A glutamate on a helix of the target, a DUF4404 family protein from Fuerstiella marisgermanici, lay in the middle of the site considered here. Its carboxylate could accept hydrogen bonds, while its short carbon stem offered a surface for nonpolar contact. The binder was a nanobody, numbered sequentially along its chain. Every structure described here, and every gain, loss or lack of change in binding, was estimated by computation rather than measured.

The target sequence, possibly one domain of the protein, was: MPREELRNTLASLHETLSGTDDVDPETRELLKSVTSDIERILADEESATEVGDSLTERIEDSMRAFKVSHPIIGGLLQRLSDGLANMGI

The starting nanobody was: QVQLVESGGGLVRTGGSLRLSCAASGSLSGLHVFKWYRQAPGLQREWIATIYSSGDVDYASSVEGRFTGSRENEETVYLYLNNLEPEDTAVYYCEVFDVLRNESYWGQGTQVTVSS

Here is the predicted structure of the unmutated complex.
């Protein structure tokens, strides 16, 4: 199910970030905003349409920031992007 | 097992203010969301506000500008009710949704009564 996959990926991202110390403050804030928007989607299906265009852009920006330095996080962000696309977001 | 307790309700005059509290006890995951609802007699439960793990808050249009939600810590949130009117009279409920466990827990509700 698309929502269960999104939840599992968010859980993996949360766990991985908890063990990662070398993320700069600006990137950490970006990830907090992404996490908040994913929470909105998971907490209420109607809210999914309200998170809007900027979520996809912020995920892509985060992927570029992590692609080389933290490939595991980059991969998780790609899975989030794919999961959102499967839900029509 | 998670338990929620709302408090802070009471009787207040039109134009008055109240602060509601919702406190969770028990084990919640690191990603959980608090929601406020209200229900007047004979009406359906109405969503009011959602307070995310980041501290960001979404509001229903019926209360935006008058009500303010805030997160004190991982276990406690507030709802500040300002410029209260008689139509705000209801039992106010708190829900916590544990995002990672996909589980919800509810409080017993706290009564808010606004007199003319």
């Amino acid at each position: 199910m698309p929502r269960e996959e999104l939840r599992n990926t968010l859980a993996s991202l949360h766990e991985t970030l908890s063990g990662t110390d070398d993320v700069d403050p600006e990137t950490r804030e970006l990830l907090k905003s992404v996490t908040s928007d994913i929470e909105r989607i998971l907490a209420d299906e109607e809210s999914a349409t309200e998170v809007g265009d900027s979520l996809t852009e912020r995920i892509e920006d985060s992927m570029r920031a992590f692609k080389v330095s933290h490939p595991i996080i980059g991969g998780l962000l790609q899975r989030l992007s794919d999961g959102l696309a499967n839900m029509g977001i | 097992q998670v338990q929620l307790v709302e408090s802070g309700g009471g009787l207040v005059r039109t134009g008055g203010s109240l602060r509601l509290s919702c406190a969770a006890s028990g084990s919640l995951s690191g990603l959980h969301v608090f929601k406020w609802y209200r229900q007047a007699p004979g009406l359906q439960r109405e969503w009011i506000a959602t307070i995310y793990s980041s501290g960001d808050v979404d509001y229903a249009s019926s209360v935006e500008g008058r009500f303010t939600g805030s997160r004190e810590n991982e276990e406690t949130v507030y709802l500040y009710l300002n410029n209260l009117e008689p139509e705000d009279t209801a039992v106010y409920y708190c829900e916590v949704f544990d995002v990672l466990r996909n589980e919800s827990y509810w409080g017993q509700g706290t009564q808010v009564t606004v007199s003319s």

That glutamate, Glu39, was met by the binder's CDR1 and CDR2 loops. CDR2 also reached the target's Ser36 and Arg40, while CDR3 lay against its Arg7, Ala11, Leu42 and Ala43. Each variant was built from, and compared with, the best design so far, called the incumbent.

The first mutation was K35S. The binder's Lys35, at the end of CDR1, rested against the target's Ala43 and donated a hydrogen bond to its backbone. Predicted binding was much weaker, and the starting design remained the incumbent. The variant could not be placed reliably on the target. Serine can also donate a hydrogen bond, but it was probably too short to span the distance that lysine had covered.

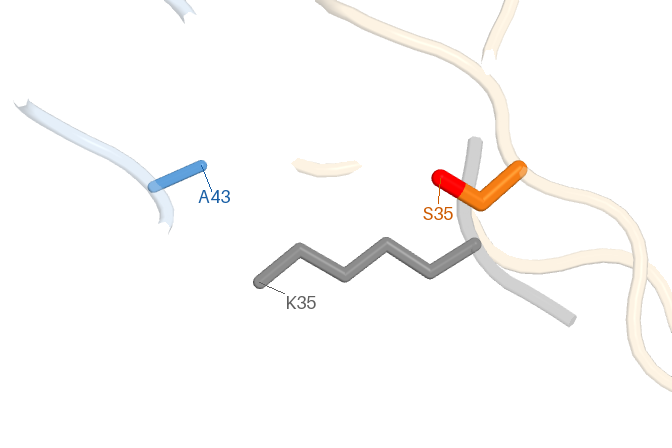
K35S beside Ala43, with the old side chain in gray, the new one in orange and target residues in blue. The close-ups each come from a single predicted structure, whose polar contacts are dashed; some don't hold up in repeat predictions, and the text doesn't count them.

D56N replaced a CDR2 aspartate that only grazed the target's Ser36 and Arg40. The modelled interaction was essentially unchanged, so the mutation was not kept. Asn56 still brushed Ser36. Asparagine preserves the shape of aspartate without its charge, which suggested that the charge contributed little in this design, despite the nearby arginine.

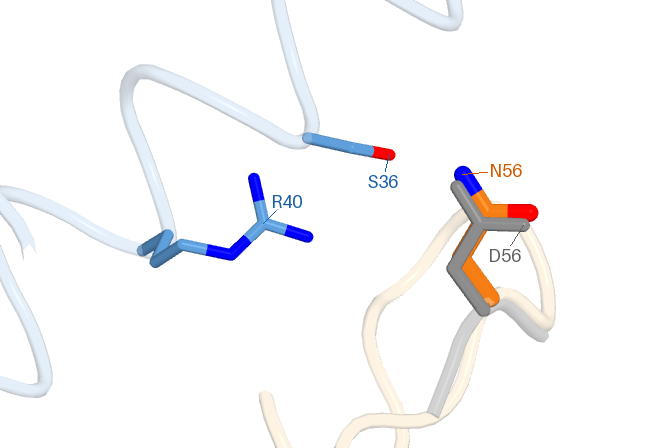
D56N with the target's Ser36 and Arg40.

Y52F removed the hydroxyl from a CDR2 tyrosine that lay against the target's Glu39 and Arg40. Predicted binding became stronger, and this variant became the incumbent. Phe52 retained those contacts and added Ser36. An aromatic ring can rest on the carbon stems of charged residues. The hydroxyl had made no evident hydrogen bond to the target, so its removal may have allowed a closer fit at little cost.

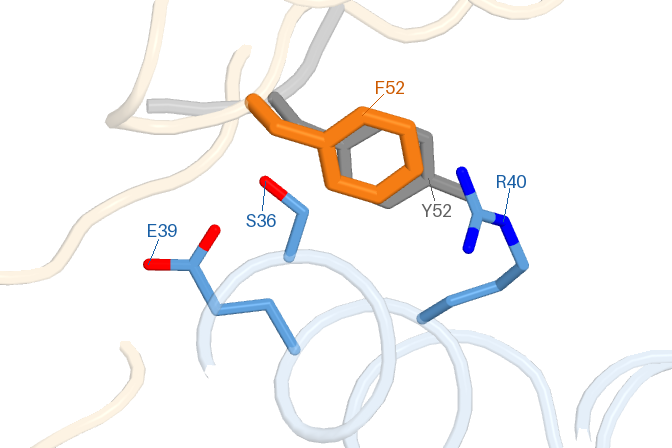
Y52F with the target's Ser36, Glu39 and Arg40.

Next door in CDR2, S53K changed a serine that hydrogen-bonded to the target's Glu39 through both backbone and side chain. The modelled interaction got far weaker, and the serine stayed. No dependable bound structure emerged. Although lysine complements glutamate in charge, its long side chain probably could not fit where a small hydroxyl group had met the carboxylate at close range.

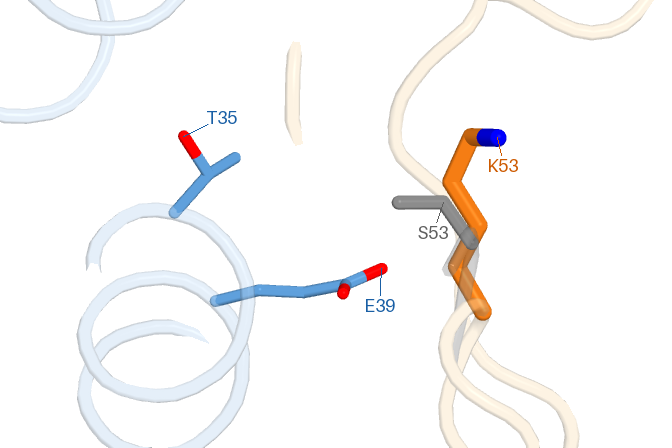
S53K with the target's Thr35 and Glu39.

In CDR3, N102W replaced an asparagine that touched the target's Arg7 and formed a hydrogen bond with it. This variant was set aside, its predicted binding being much weaker. Its position on the target was uncertain. Tryptophan can stack against arginine, but it lacks asparagine's hydrogen-bond-accepting oxygen and may have been too bulky here.

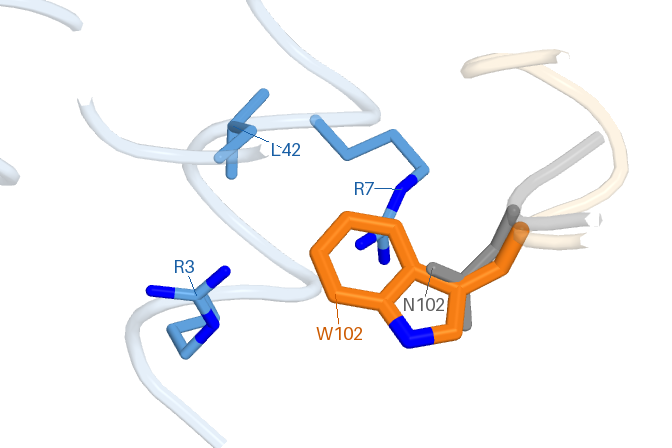
N102W overlaid on the incumbent's pose, with the target's Arg3, Arg7 and Leu42.

The next variant combined S29F and S53T. Ser29, in CDR1, had no persistent contact with the target, whereas Ser53 made the hydrogen bonds to Glu39. Together the mutations gave stronger predicted binding, and both were carried forward. Phe29 also made no lasting contact, and Thr53 preserved the bonds to Glu39, as suited a residue that keeps the hydroxyl and adds only a methyl group.

Elsewhere, the binder's Asp56 gained a hydrogen bond to the target's Ser36 and its Leu100 reached Asn8, while Val99 and Asn102 lost their hydrogen bonds to Arg7. The binder may have settled slightly differently, but the gain could not be assigned to either mutation alone.

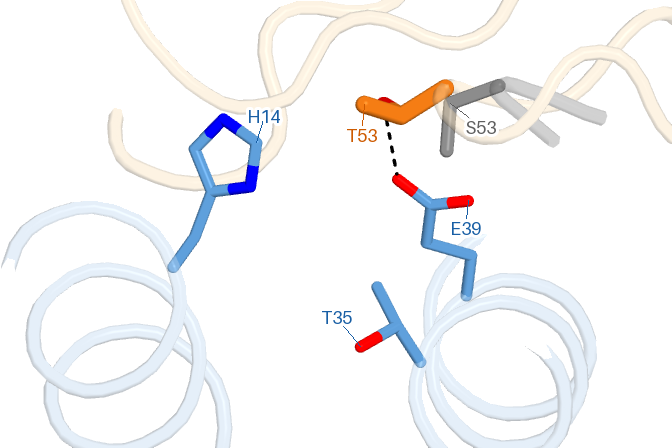
S53T with the target's His14, Thr35 and Glu39.

V33H altered a CDR1 valine that sat against the target's Glu39. Predicted binding was far weaker, and the incumbent stood. The calculation found no trustworthy arrangement of the complex. A larger, polar ring may have crowded the glutamate and disturbed its hydrogen bonds with CDR2.

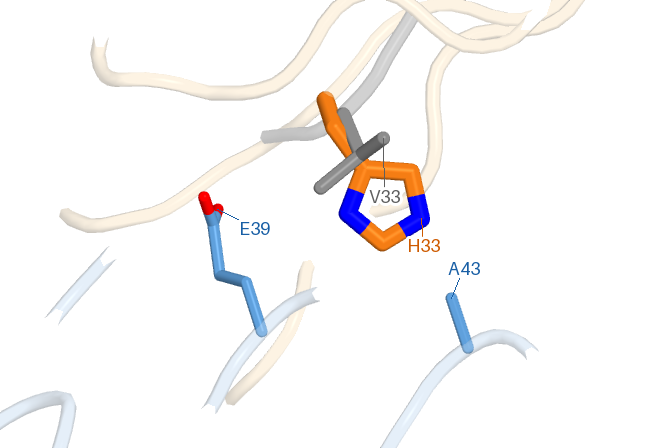
V33H with the target's Glu39 and Ala43.

L31G and R101T were then made together. Leu31, in CDR1, nestled against the target's Leu10, Ala11 and His14, while Arg101, in CDR3, had no regular partner on the target. The modelled interaction became much weaker, and neither mutation was adopted. The binding geometry was unresolved. Loss of the leucine's nonpolar contacts was the likelier cause, although this pair could not establish that.

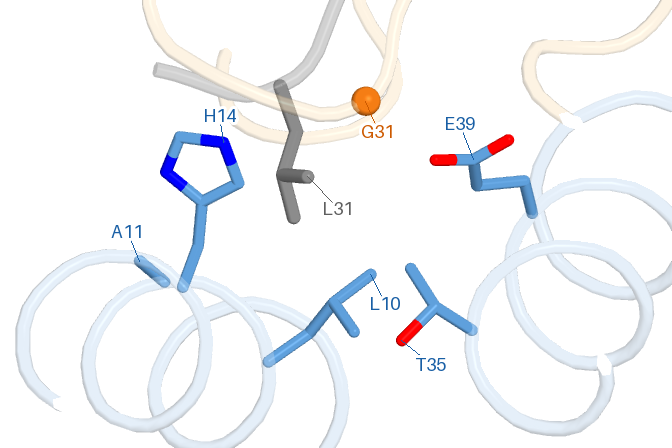
L31G with the target's Leu10, Ala11, His14, Thr35 and Glu39.

V99Y exchanged a CDR3 valine, in contact with the target's Arg7, for an aromatic residue. The result was far weaker predicted binding, so valine was retained. No reliable complex was obtained. A space suited to a short, branched side chain may have been unable to hold a tyrosine ring.

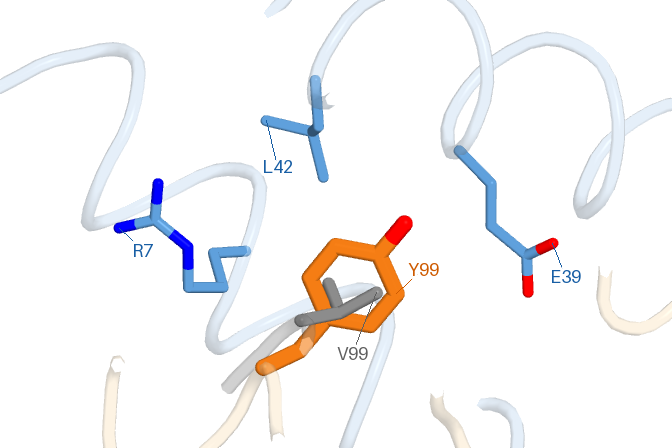
V99Y with the target's Arg7, Glu39 and Leu42.

Another variant paired V33H with F97W. Val33 adjoined the target's Glu39, and Phe97, in CDR3, covered its Leu42 and Ala43. Predicted binding was much weaker, leaving the incumbent in place. This variant had no well-defined position on the target. Because V33H alone had done the same, the result said little about the tryptophan.

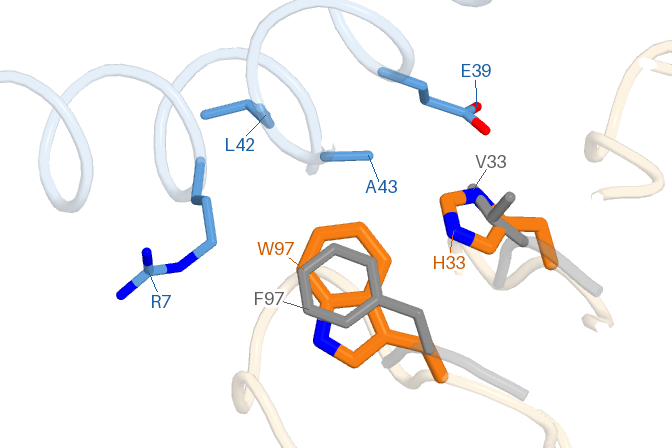
F97W and V33H with the target's Arg7, Glu39, Leu42 and Ala43.

D58S changed the CDR2 aspartate that formed a salt bridge with the target's Arg40. The modelled interaction got much weaker, and the mutation was discarded. The complex could not be modelled with confidence. Serine is neutral and shorter than aspartate, so the likely explanation was loss of the charge pair. Unlike Asp56 in the earlier test, this aspartate had been directly engaged with the arginine.

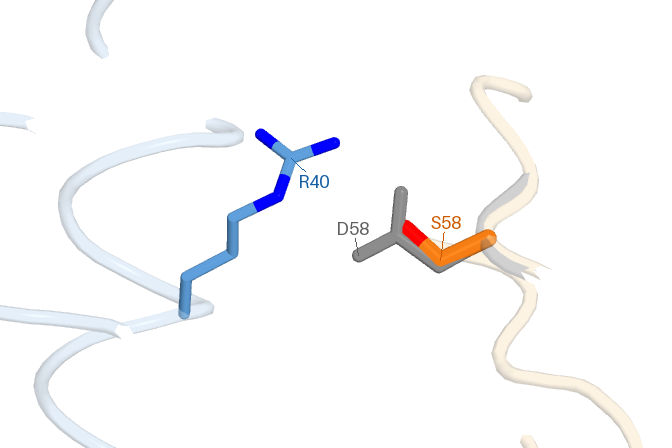
D58S overlaid on the incumbent's pose, with the target's Arg40.

D56I was next combined with R101T. By now the binder's Asp56 was hydrogen-bonded to the target's Ser36, while Arg101 still had no steady contact. Predicted binding was weaker, and the pair was not kept. Ile56 only skimmed Lys32, Ser36 and Arg40, and Thr101 remained unengaged, although Val99 recovered its backbone hydrogen bond to Arg7. Isoleucine, unlike aspartate or asparagine, is probably a poor match for such polar surroundings, but an effect of R101T could not be excluded.

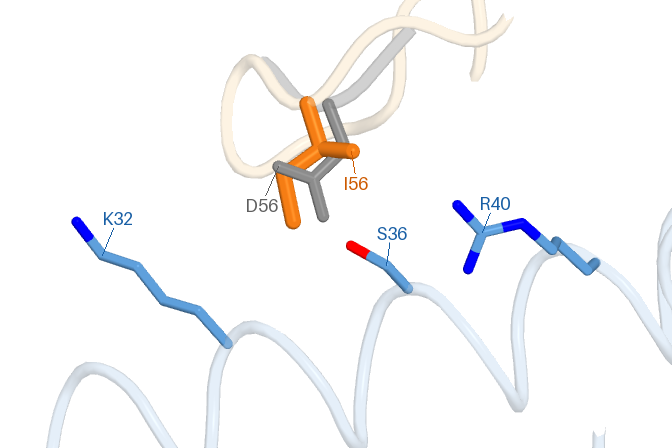
D56I with the target's Lys32, Ser36 and Arg40.

L31G was also made alone, removing the side chain that met the target's Leu10, Ala11 and His14. The modelled interaction was far weaker, and leucine stayed. No convincing bound arrangement was found. This mutation was therefore sufficient to account for the earlier result with R101T. Glycine presumably left the nonpolar patch uncovered and may also have loosened CDR1.

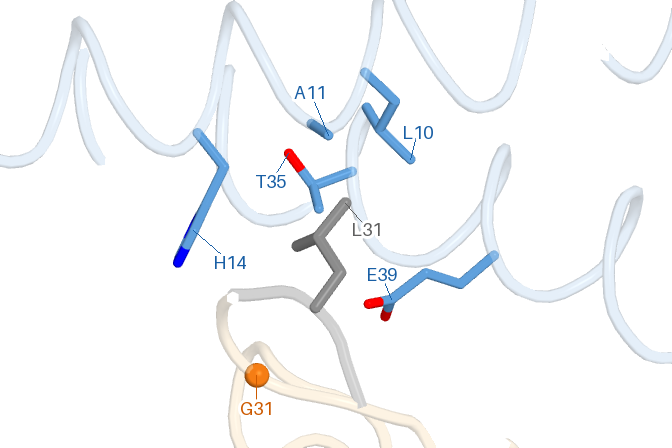
L31G overlaid on the incumbent's pose, with the target's Leu10, Ala11, His14, Thr35 and Glu39.

H32S replaced a CDR1 histidine that had only fleeting contact with the target's Glu39. Predicted binding stayed about level, and the incumbent was unchanged. Ser32 was similarly peripheral. The binder's Lys35 gained contact with the target's Glu45, and Val99 regained its backbone bond to Arg7, without evident benefit. The side chain at position 32 seemed to contribute little, even between two sensitive neighbors.

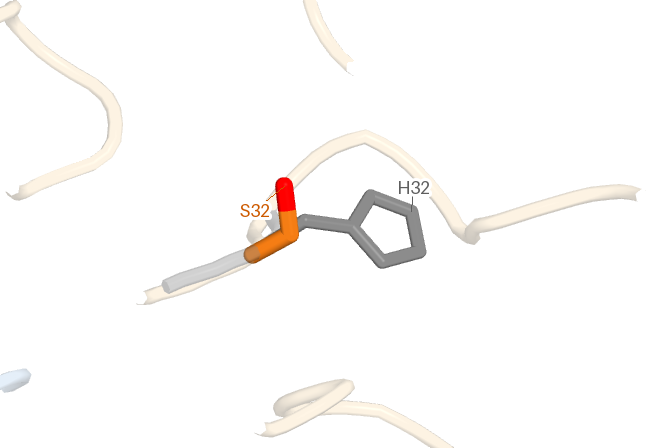
H32S, with no target residue near enough to be drawn.

L31G was then joined by F52Y, which restored the original tyrosine. Leu31 had contacted the target's Leu10, Ala11 and His14, and Phe52 its Ser36, Glu39 and Arg40. The variant, with much weaker predicted binding, was dropped. Its placement was again uncertain. Both changes went in directions already found unfavorable, and loss of the leucine alone could have explained the result.

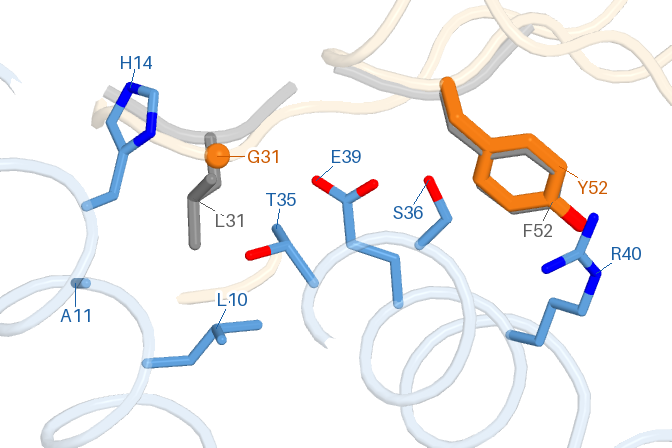
L31G and F52Y overlaid on the incumbent's pose, with the target's Leu10, Ala11, His14, Thr35, Ser36, Glu39 and Arg40.

F97W on its own enlarged the CDR3 ring lying over the target's Leu42 and Ala43. The modelled interaction got stronger, making this variant the incumbent. Trp97 kept the same partners, and the backbone hydrogen bond from Val99 to Arg7 returned. That bond had also returned in variants that did not improve, so fuller coverage of the nonpolar patch was the more plausible reason. In the earlier pairing, V33H had apparently masked a useful mutation.

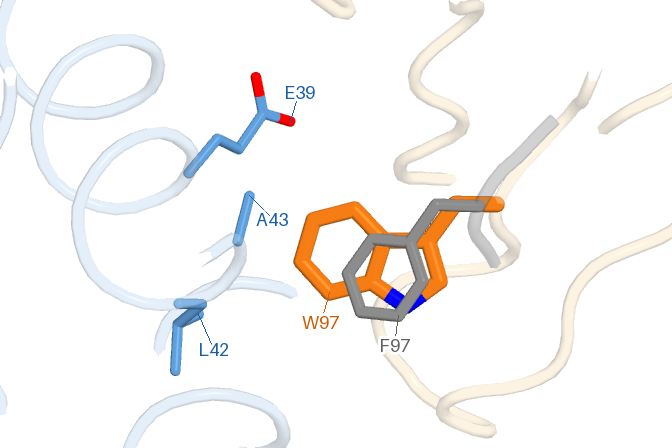
F97W with the target's Glu39, Leu42 and Ala43.

H32S and D56I were combined on this incumbent. His32 had no sustained target contact, whereas Asp56 touched and hydrogen-bonded to the target's Ser36. Predicted binding turned out weaker, and neither change was retained. Ser32 stayed clear of the target, and Ile56 lay against Ser33 and Ser36 without the hydrogen bond. The binder also lost the bond from Ser54 to Ser36, as well as the Thr50 hydrogen bond and Phe52 contact with Glu45. Since H32S had been neutral earlier, suspicion fell on the isoleucine, though it was never tested alone.

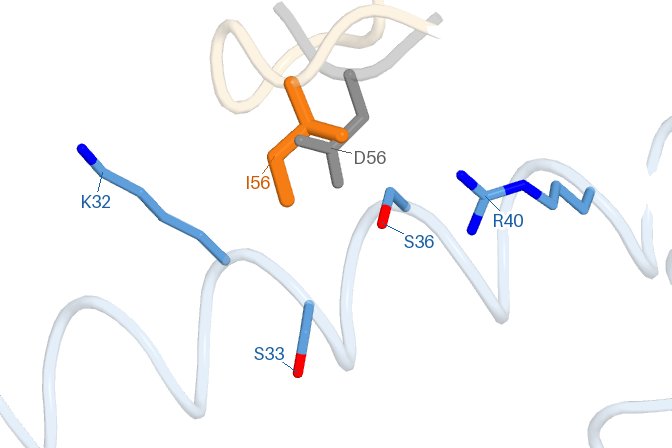
D56I with the target's Lys32, Ser33, Ser36 and Arg40.

The best design overall carried S29F, Y52F, S53T and F97W. Its interface was modelled with confidence, and its predicted binding was much stronger than that of the starting nanobody.

Its sequence was: QVQLVESGGGLVRTGGSLRLSCAASGSLFGLHVFKWYRQAPGLQREWIATIFTSGDVDYASSVEGRFTGSRENEETVYLYLNNLEPEDTAVYYCEVWDVLRNESYWGQGTQVTVSS

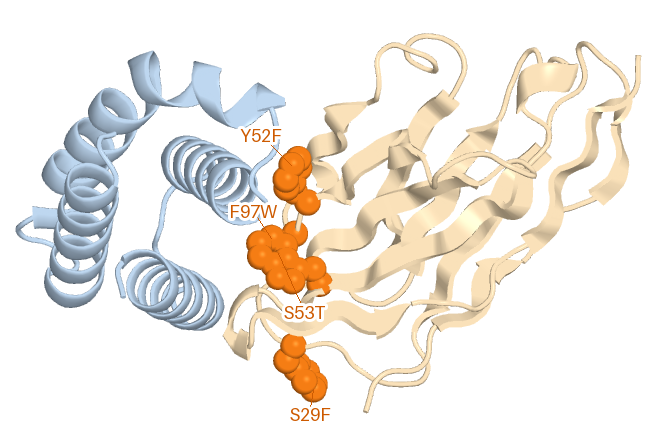
The final complex, with the target in pale blue, the binder in pale orange and side chains that differ from the start as orange spheres.

The predictions favored a binder that covered the target's nonpolar patches, using leucine at position 31 for Leu10, Ala11 and His14, and tryptophan at 97 for Leu42 and Ala43. Around the target's Glu39 they favored a compact valine at 33, phenylalanine at 52 and a small hydroxyl-bearing residue at 53. Aspartate at 58 supplied the charge partner for Arg40, and polar residues at 54 and 56 suited Ser36. Lysine was preferred to serine at 35, although it had no steady target contact in the final model. The changes to avoid were shortening the side chains at 31, 35 or 58, putting bulky residues at 33, 53, 99 or 102, and probably making position 56 hydrophobic. Extra size was favored where it appeared to extend an existing nonpolar contact without crowding the polar ones.